A minibinder and its variants against a Suppressor of fused-like protein

The surface this binder covered had two main parts: an exposed strand edge beside an aromatic helix, and a sheet face bordered by loops. It belonged to a Suppressor of fused-like domain-containing protein from Actinomycetes.

The target sequence: MAISRPAGSSDHDDGRRWTPDGAEVVLTDTSPYGSRTLVVERDETSSVAYLCAPSGQVHGAVWLANHVPAPPVIDLARLNAGLPPVMPRANTRHPEGRRPLGDIGVLWFEEGDGAAVYEDGDLLAVIPGWADLTRSMPGYARDAIGETAFAWALAEAMEGLGPRVAKAAAYWQWRRADGAWASFQQFVMGHLDSRVGTAGRYWDGSGGRMPTIGITERPPERGRDYTIVSTVGMSCQRMPTVEQYIDRPEAYARVELALATRGDAREAARLFLWLAQYPWHSVTWLGHGHTAKWYHEPATFPMGSGFHGVLLTADPPGLPDLSGFTFGGEAVRWLWLAPITEQELQAPGPLHLPSDRYIR

The starting binder, 88 residues long: KIEINYPGIDFDDNVFYDPEDNFYDDYDDLSDEEKVEFKRRVHKRFKERVERYVKKHPDLSQETIAFFNYLHNRMPRLFTTFTGIELD

Structure prediction before any mutation:
């Protein structure tokens, strides 16, 4: 009877299982947003870390250690046959191999798209979000020397990565402290009070999943005859991937969403349930000029049946200026949603809407 | 269920990541025959994805291609671990 059981299952073994191929999952750790899982896998020859999507698709990987003596050159035939990399002698700090890794710890970047891996409290590897395998970039390993397809030397990257790891540690220490999010919420609510008036209703926008999102209503007041609805909580963490596309990511990585309506604000706020967590759940970002397609039945679109999505705009004409809020020393950008048609979603160039399209 | 359009950026060129990978969410509603076909398609997708990517990117080194082949060999096991759906 050849039975292989998933990691974390037990049978009659003395607390250890090896699969028929000799590989063992040493650890899995899922990001706070659920969008990435870090896996450490070991066999008799080597240990490797993978950064995976929920489907099991690998987005990042790094060699961690050899457990056998290092070969003089990379064995391409072994890799092409589906066996794990054994780092060549010139590229490892332990040319004779080393013992199995000790206790593994994981520290996620604030964005949730990259991670640092620790062995017995010492930094072992970093897979930053921009070290994407689709860009032929592996992670960085403590015990790597130079650059191979499997790992780049962590020691040579510490001037840049050291501060990123320290910032991630500080962020999660703060974020997990009692009252951290509530304090953040109060600052955003106070900013909106000063810009667009006293709050009305408040809704949960997160459904128990990170990032925590609130939705605040700002009713009409003197000089303004429509309701503004805004998210609270997207800017509490940077969006993933911005640094891959923008030269100064600190100016663009933190956003909140807003919309303006003369209709039912609760119905309009359903757009935030749809969109506000998307950057972290799908490992992407939202910016000025982006559009988002509504894949549900067109008749169910909040704010009207003629629309198939939204346009995101910073500084739309005729709407209040929500700028001037910062968090973590970084500017927060409000992106305003304007409903758009299927034809507009398919337009080949930038969309420019007349001012009456922003208030619905 | 969301498609984000950002002018000038092609998010579809991703050999290992598919942001619309929600097809397994409906797995339990499938008939027995549909489940067999679903597993076949997922397994085939993992087997073929590296080959398609390599054809699109002829400048990849042999070392990188070999590492992608190793990772591709691990992806079906990772899929089962995270989804609970046994492919083989």
């Amino acid at each position: 009877m050849a039975i292989s059981r998933p990691a974390g299952s037990s049978d009659h073994d003395d607390g250890r299982r090896w699969t028929p191929d000799g590989a063992e999952v040493v650890l899995t750790d899922t990001s706070p947003y659920g969008s990435r899982t870090l896996v450490v896998e070991r066999d008799e020859t080597s240990s490797v870390a993978y950064l995976c999507a929920p489907s099991g698709q690998v987005h990042g990987a790094v060699w961690l250690a050899n457990h056998v003596p290092a070969p003089p050159v990379i064995d391409l035939a072994r890799l092409n046959a589906g066996l794990p990399p054994v780092m060549p002698r010139a590229n490892t700090r332990h040319p004779e191999g080393r013992r199995p890794l000790g206790d593994i710890g994981v520290l996620w970047f604030e964005e949730g798209d990259g991670a640092a891996v620790y062995e017995d409290g010492d930094l072992l590897a970093v897979i930053p979000g921009w070290a994407d395998l689709t860009r032929s970039m592996p992670g960085y390993a403590r015990d790597a020397i130079g650059e191979t397809a499997f790992a780049w030397a962590l020691a040579e990257a510490m001037e840049g990565l050291g501060p990123r790891v320290a910032k991630a540690a500080a962020y999660w220490q703060w974020r997990r402290a009692d009252g951290a999010w509530a304090s953040f919420q109060q600052f955003v609510m106070g900013h909106l009070d000063s810009r667009v008036g006293t709050a009305g209703r408040y809704w949960d926008g997160s459904g128990g999943r990170m990032p925590t999102i609130g939705i605040t209503e700002r009713p009409p007041e003197r000089g303004r005859d429509y309701t503004i609805v805004s998210t609270v909580g997207m800017s509490c963490q940077r969006m993933p991937t911005v640094e891959q596309y923008i030269d100064r990511p600190e100016a663009y990585a933190r956003v909140e969403l807003a919309l303006a309506t003369r209709g039912d604000a609760r119905e309009a706020a359903r757009l935030f349930l749809w969109l506000a967590q998307y950057p972290w759940h799908s490992v992407t970002w939202l910016g000025h000029g982006h559009t988002a397609k509504w894949y549900h039945e067109p008749a169910t679109f909040p704010m009207g049946s003629g629309f198939h999505g939204v346009l995101l705009t910073a500084d739309p004409p005729g709407l209040p200026d929500l700028s001037g809020f910062t968090f973590g020393g970084e500017a927060v950008r409000w992106l305003w949603l304007a409903p758009i048609t299927e034809q507009e979603l398919q337009a080949p160039g930038p969309l420019h809407l007349p001012s009456d399209r922003y208030i619905r | 269920k969301i498609e984000i359009n950002y002018p000038g950026i092609d998010f579809d060129d991703n050999v290992f990541y598919d942001p619309e990978d929600n097809f397994y969410d409906d797995y339990d509603d499938l008939s027995d025959e549909e489940k067999v076909e679903f597993k076949r398609r997922v397994h085939k997708r993992f087997k073929e994805r590296v080959e398609r990517y390599v054809k699109k990117h002829p400048d990849l080194s042999q070392e990188t291609i070999a590492f992608f082949n190793y990772l591709h060999n691990r992806m079906p096991r990772l899929f089962t671990t995270f989804t609970g759906i046994e492919l083989d």

The binder's first strand paired with target T291 and K293, its second helix lay across the sheet around target Y50, and a long loop reached the surface in between. Every structure and outcome here was computed by prediction, and none was measured. Each mutant was built on the running best, initially the starting design, and compared with it.

Y6F+N14H came out about equivalent to the running best in predicted binding. Without its hydroxyl, the ring at binder position 6 still lay against target W285 and H290 and also touched T284, while binder H14 stayed beside target T134. Neither substitution was kept.

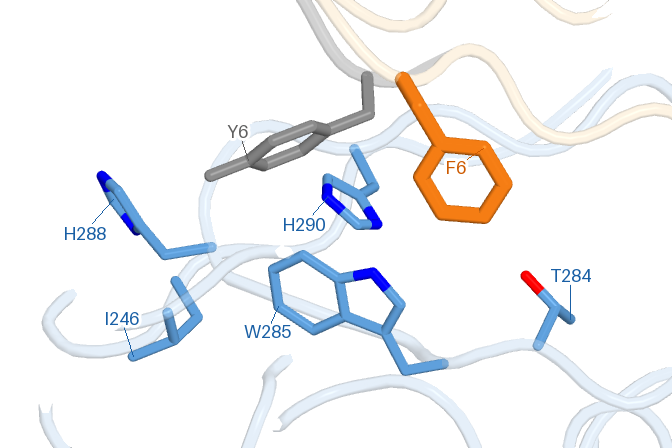
Y6F is shown near target W285 and H290, with the old side chain gray, the new one orange and target residues blue. The close-ups each come from a single predicted structure, whose polar contacts are dashed; only those that persist from model to model count as bonds in the text.

Y6H alone likely left complex formation unaffected. Histidine kept the ring contacts and added a hydrogen bond to the backbone of target W285, but binder N5 lost one to target T291, perhaps an even trade. The starting design stayed.

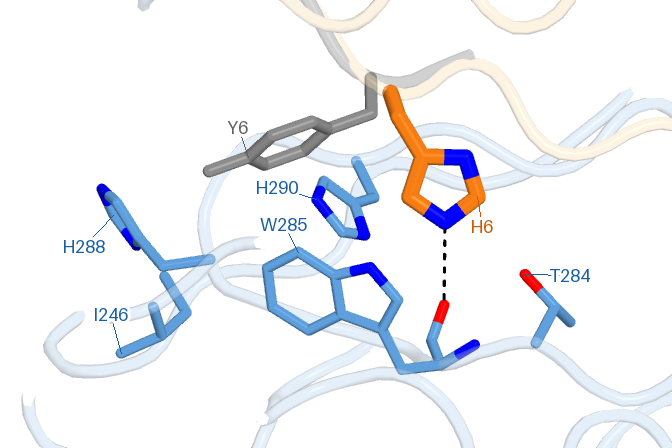
Y6H is shown among target T284, W285 and H290.

The Y6H+F67A mutant was predicted to gain a great deal of affinity. On the binder's second helix, F67 had touched target A61, P85, A149 and F150, whereas alanine reached only F150. Since Y6H alone had made little difference, the gain pointed to F67A, at least alongside H6. The phenyl ring may have been too bulky for the helix to settle, despite its many contacts. Both substitutions were carried forward.

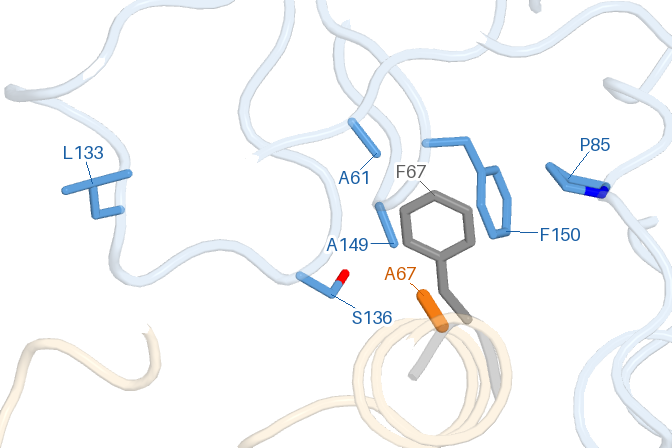
F67A is shown facing target A61, P85, A149 and F150.

After K1R+I2E, the binder likely bound far more loosely, and the pair was dropped. Binder K1 had rested on target Y295, and binder I2 among target W274, L275 and Y278. The mutant could not be placed reliably, so its contacts were unknown. A carboxylate in that hydrophobic patch was a plausible cause, although neither substitution was tried alone.

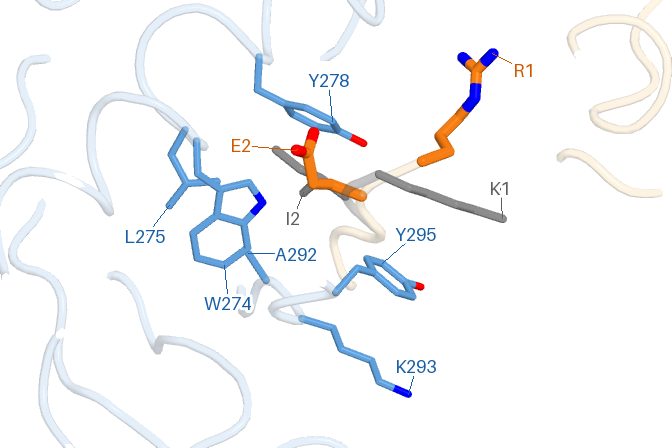
K1R+I2E is shown with target W274, L275, Y278 and Y295.

With F23D, the modelled binder appeared to hold the target much less tightly, so the running best stood. In the binder's long loop, the F23 backbone had hydrogen-bonded to target S282, while aspartate found no lasting partner. The loop may have sat differently in this background, but the contacts hardly explained so large a loss.

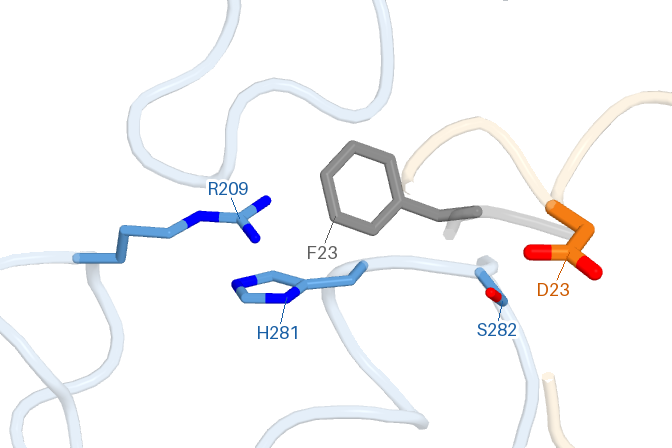
F23D is shown near target R209, H281 and S282.

F82I, set against the running best, was predicted to bind more strongly. Near the end of the binder's second helix, isoleucine kept the contacts with target T37, V39 and C52 and gave up G56. Elsewhere, binder Y27 gained a hydrogen bond to the backbone of target P54. A compact, branched hydrophobe perhaps fitted this sheet face better than a ring. F82I joined the running best.

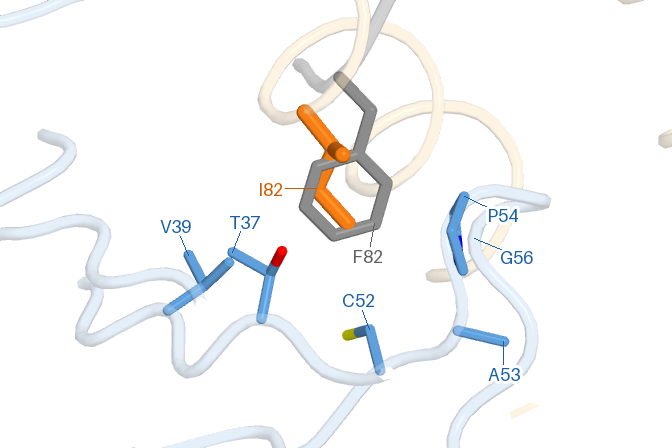
F82I is shown over target T37, V39 and C52.

K1L+D13I likely disfavored complex formation severely and was discarded. Leucine still lay on target Y295, but binder position 13 lost its glancing contact with target L133, and nearby binder V15 and F16 lost contacts too. Replacing aspartate with a hydrophobe may have disturbed the loop, though the blame could not be divided.

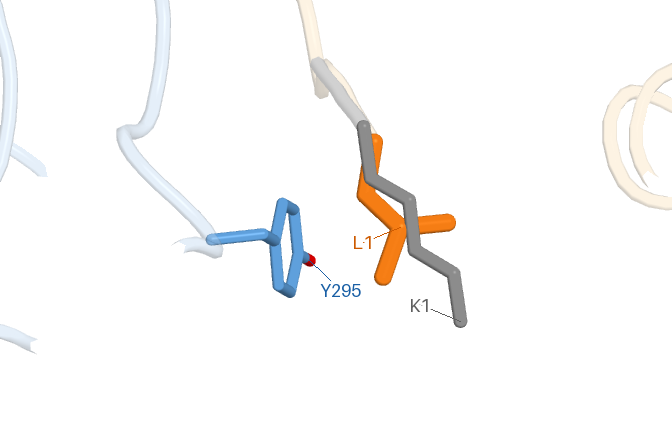
K1L is shown beside target Y295.

The N5V+D21H mutant was expected to lose much of its affinity and was set aside. Binder N5 had paired backbone to backbone with target T291; valine instead leaned on target H290. Binder D21 had grazed target H59 and S282, while histidine made no consistent contact. The whole binder shifted, and its I2 left target W274 and L275, suggesting a loosened strand.

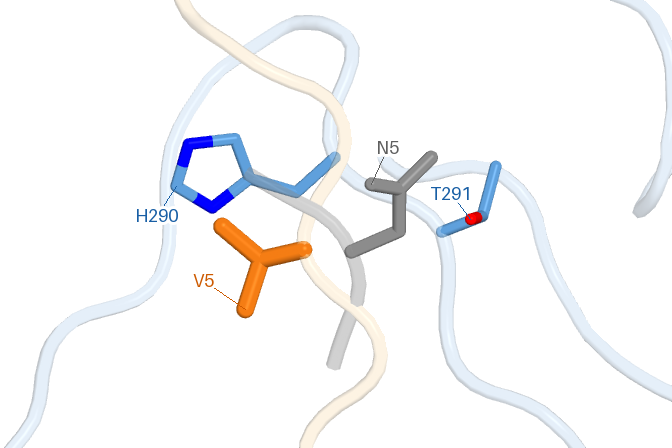
N5V is shown next to target H290 and T291.

After L71I, the binder likely bound as before. This second-helix position still met target Y50 and V58 and exchanged M137 for L133, so the site seemed to accept either hydrophobic shape. Leucine was retained.

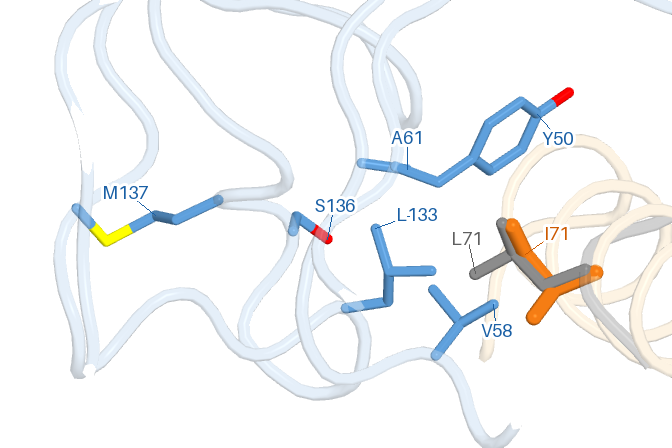
L71I is shown amid target Y50, V58, L133 and M137.

With N5R, binding appeared far weaker in the prediction, and asparagine stayed. Arginine preserved the strand pairing with target T291 and added a hydrogen bond to the backbone of target A347, yet binder F16, N22 and K39 lost contacts elsewhere. The local contacts did not account for the drop.

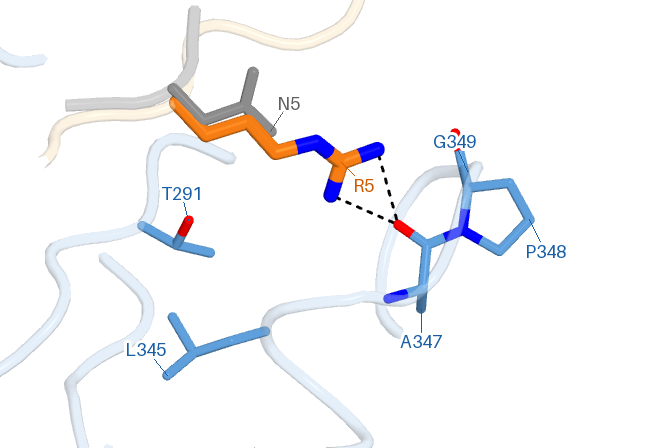
N5R is shown with target T291 and A347.

N73E+F79K was computed to be far weaker than the running best and was not kept. Binder position 73 still touched target G82 and added A81, while position 79 moved from target S55 to G56. Binder Y27 also let go of target P54. Neither new charge found a salt bridge, so either might have shed water without compensation.

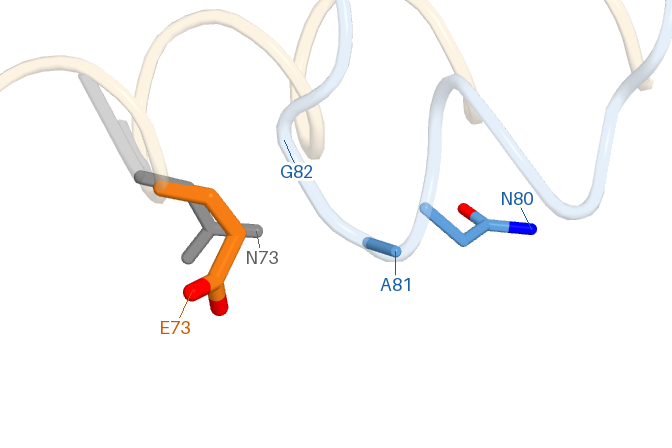
N73E is shown beside target N80, A81 and G82.

Y53N+T81Y likely worked heavily against complex formation, leaving the running best unchanged. In the binder's first helix, position 53 moved from target L133 to T134. Binder T81 had contacted target R17, V25 and V39, but tyrosine kept only V25, and the binder changed position. Removing one ring, adding the other, or both could have unseated it.

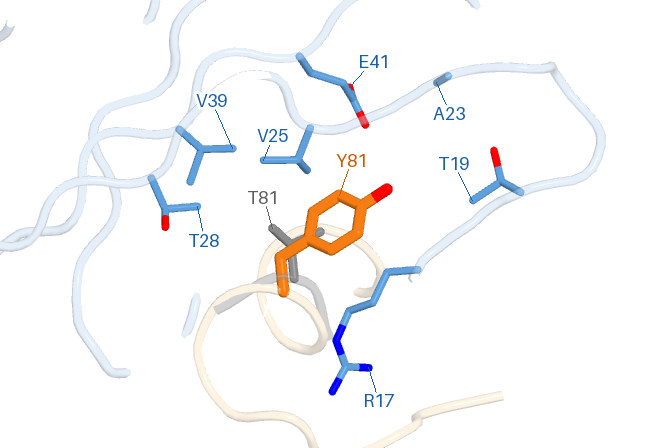
T81Y is shown near target R17, V25 and V39.

The K1W+R77L mutant was predicted to keep roughly the affinity of the running best and was not adopted. Tryptophan rested on target Y295 as lysine had. Binder position 77 exchanged salt bridges with target D21 and E41 for packing against target P20 and D21. Those bridges seemed dispensable, unless the new contacts made up for them.

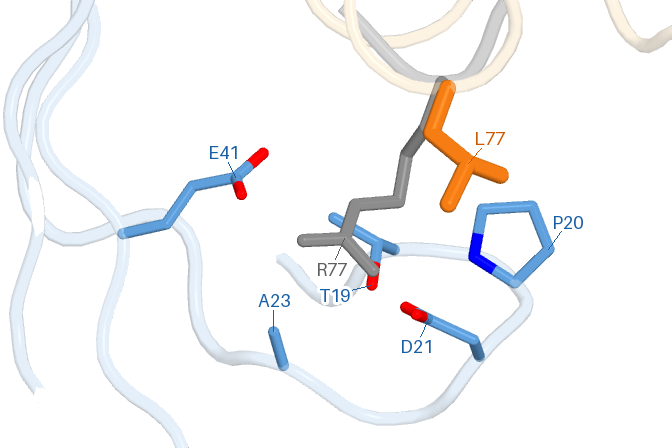
R77L is shown with target P20, D21 and E41.

After F68S+F79Y, the binder likely bound much more loosely, and both were dropped. Binder position 68 moved from target S136 to T134, while binder Y79 kept target S55 and added G56. Farther away, binder I9 and F11 lost contacts with target W285 and Y245, respectively. Losing the ring at 68 was the larger chemical change, but its effect was not isolated.

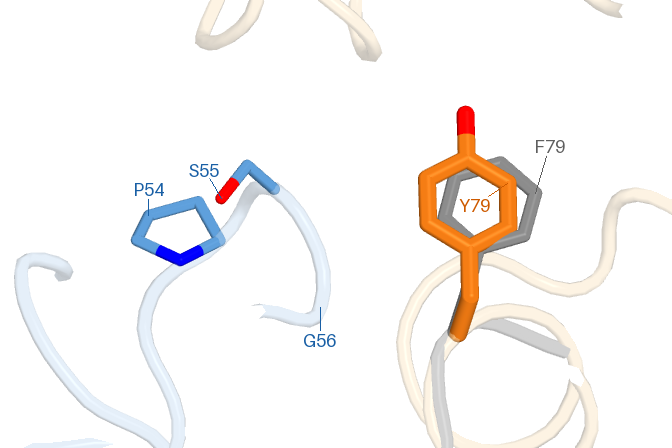
F79Y is shown against target P54, S55 and G56.

With F23D+K39F, the modelled binder appeared to grip more tightly, and it became the running best. Binder D23 now lay against target Y278, which phenylalanine had only brushed, while binder F39 made less contact with target S55 than lysine had. Binder Y17 and N22 gained hydrogen bonds to target V283 and S282, suggesting a resettled loop. F23D had fared badly before F82I and K39F were present, so either its effect depended on context or K39F outweighed it.

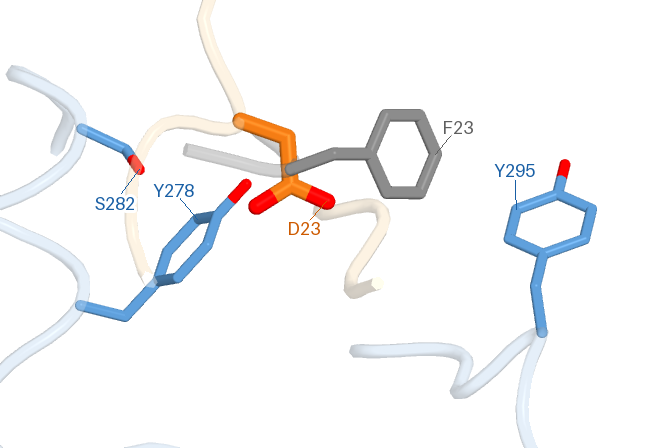
F23D is shown with target Y278, S282 and Y295.

D13P+F68I was weaker than the running best in predicted binding and was not kept. Binder position 13 had no stable contact before or after. Position 68 again moved from target S136 to T134, and binder I9 and F11 lost target W285. The resemblance to the F68S mutant suggested a preference for phenylalanine, although proline could also have strained the loop.

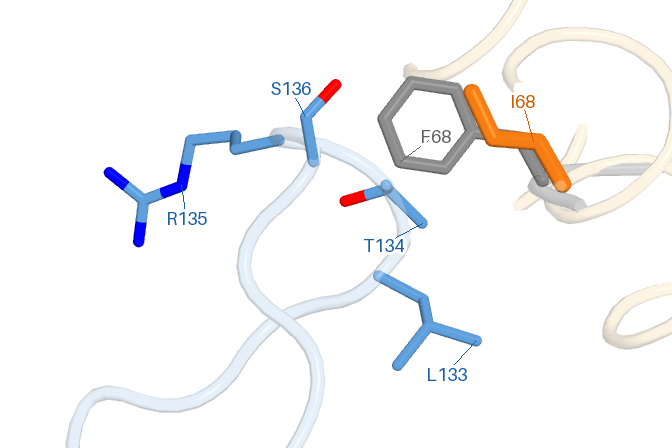
F68I is shown beside target T134 and S136.

The best design overall therefore carried Y6H+F23D+K39F+F67A+F82I. It was predicted to bind far better than the start, with a confidently modelled interface.

Its sequence: KIEINHPGIDFDDNVFYDPEDNDYDDYDDLSDEEKVEFFRRVHKRFKERVERYVKKHPDLSQETIAAFNYLHNRMPRLFTTITGIELD

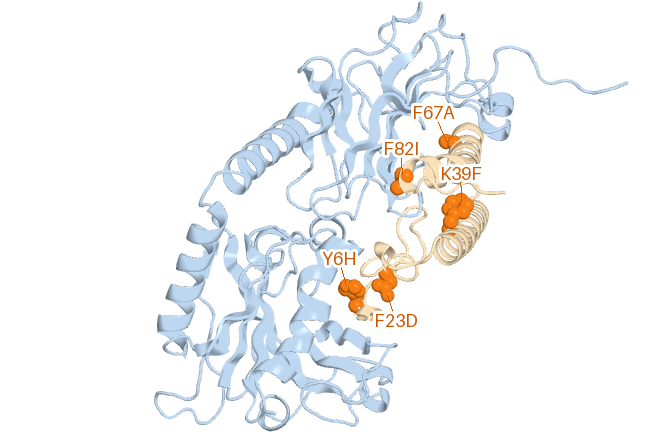
The whole final complex is shown with the target pale blue, the binder pale orange and the side chains that differ from the start as orange spheres.

What the predictions favored, then, began with a binder strand paired along target T291 to Y295, with hydrophobic binder I2 and I4 against target Y278. At binder position 6, each ring tried served about equally beside target W285 and H290. Binder I9 and F11 covered target Y245 and W285, and the rest of the loop supplied hydrogen bonds, with D23 favored only in the company of F39 and I82.

On the binder's second helix, the predictions favored a small residue at 67 and a branched hydrophobe at 82, and accepted leucine or isoleucine at 71. Binder Y70, R74 and L78 gathered around target Y50, though they were never varied. The substitutions to avoid were arginine at binder position 5 and, with less certainty because they came in pairs, valine at 5, new charges at 2, 73 or 79, a bulky ring at 81, and replacements of binder D13, D21, Y53 or F68.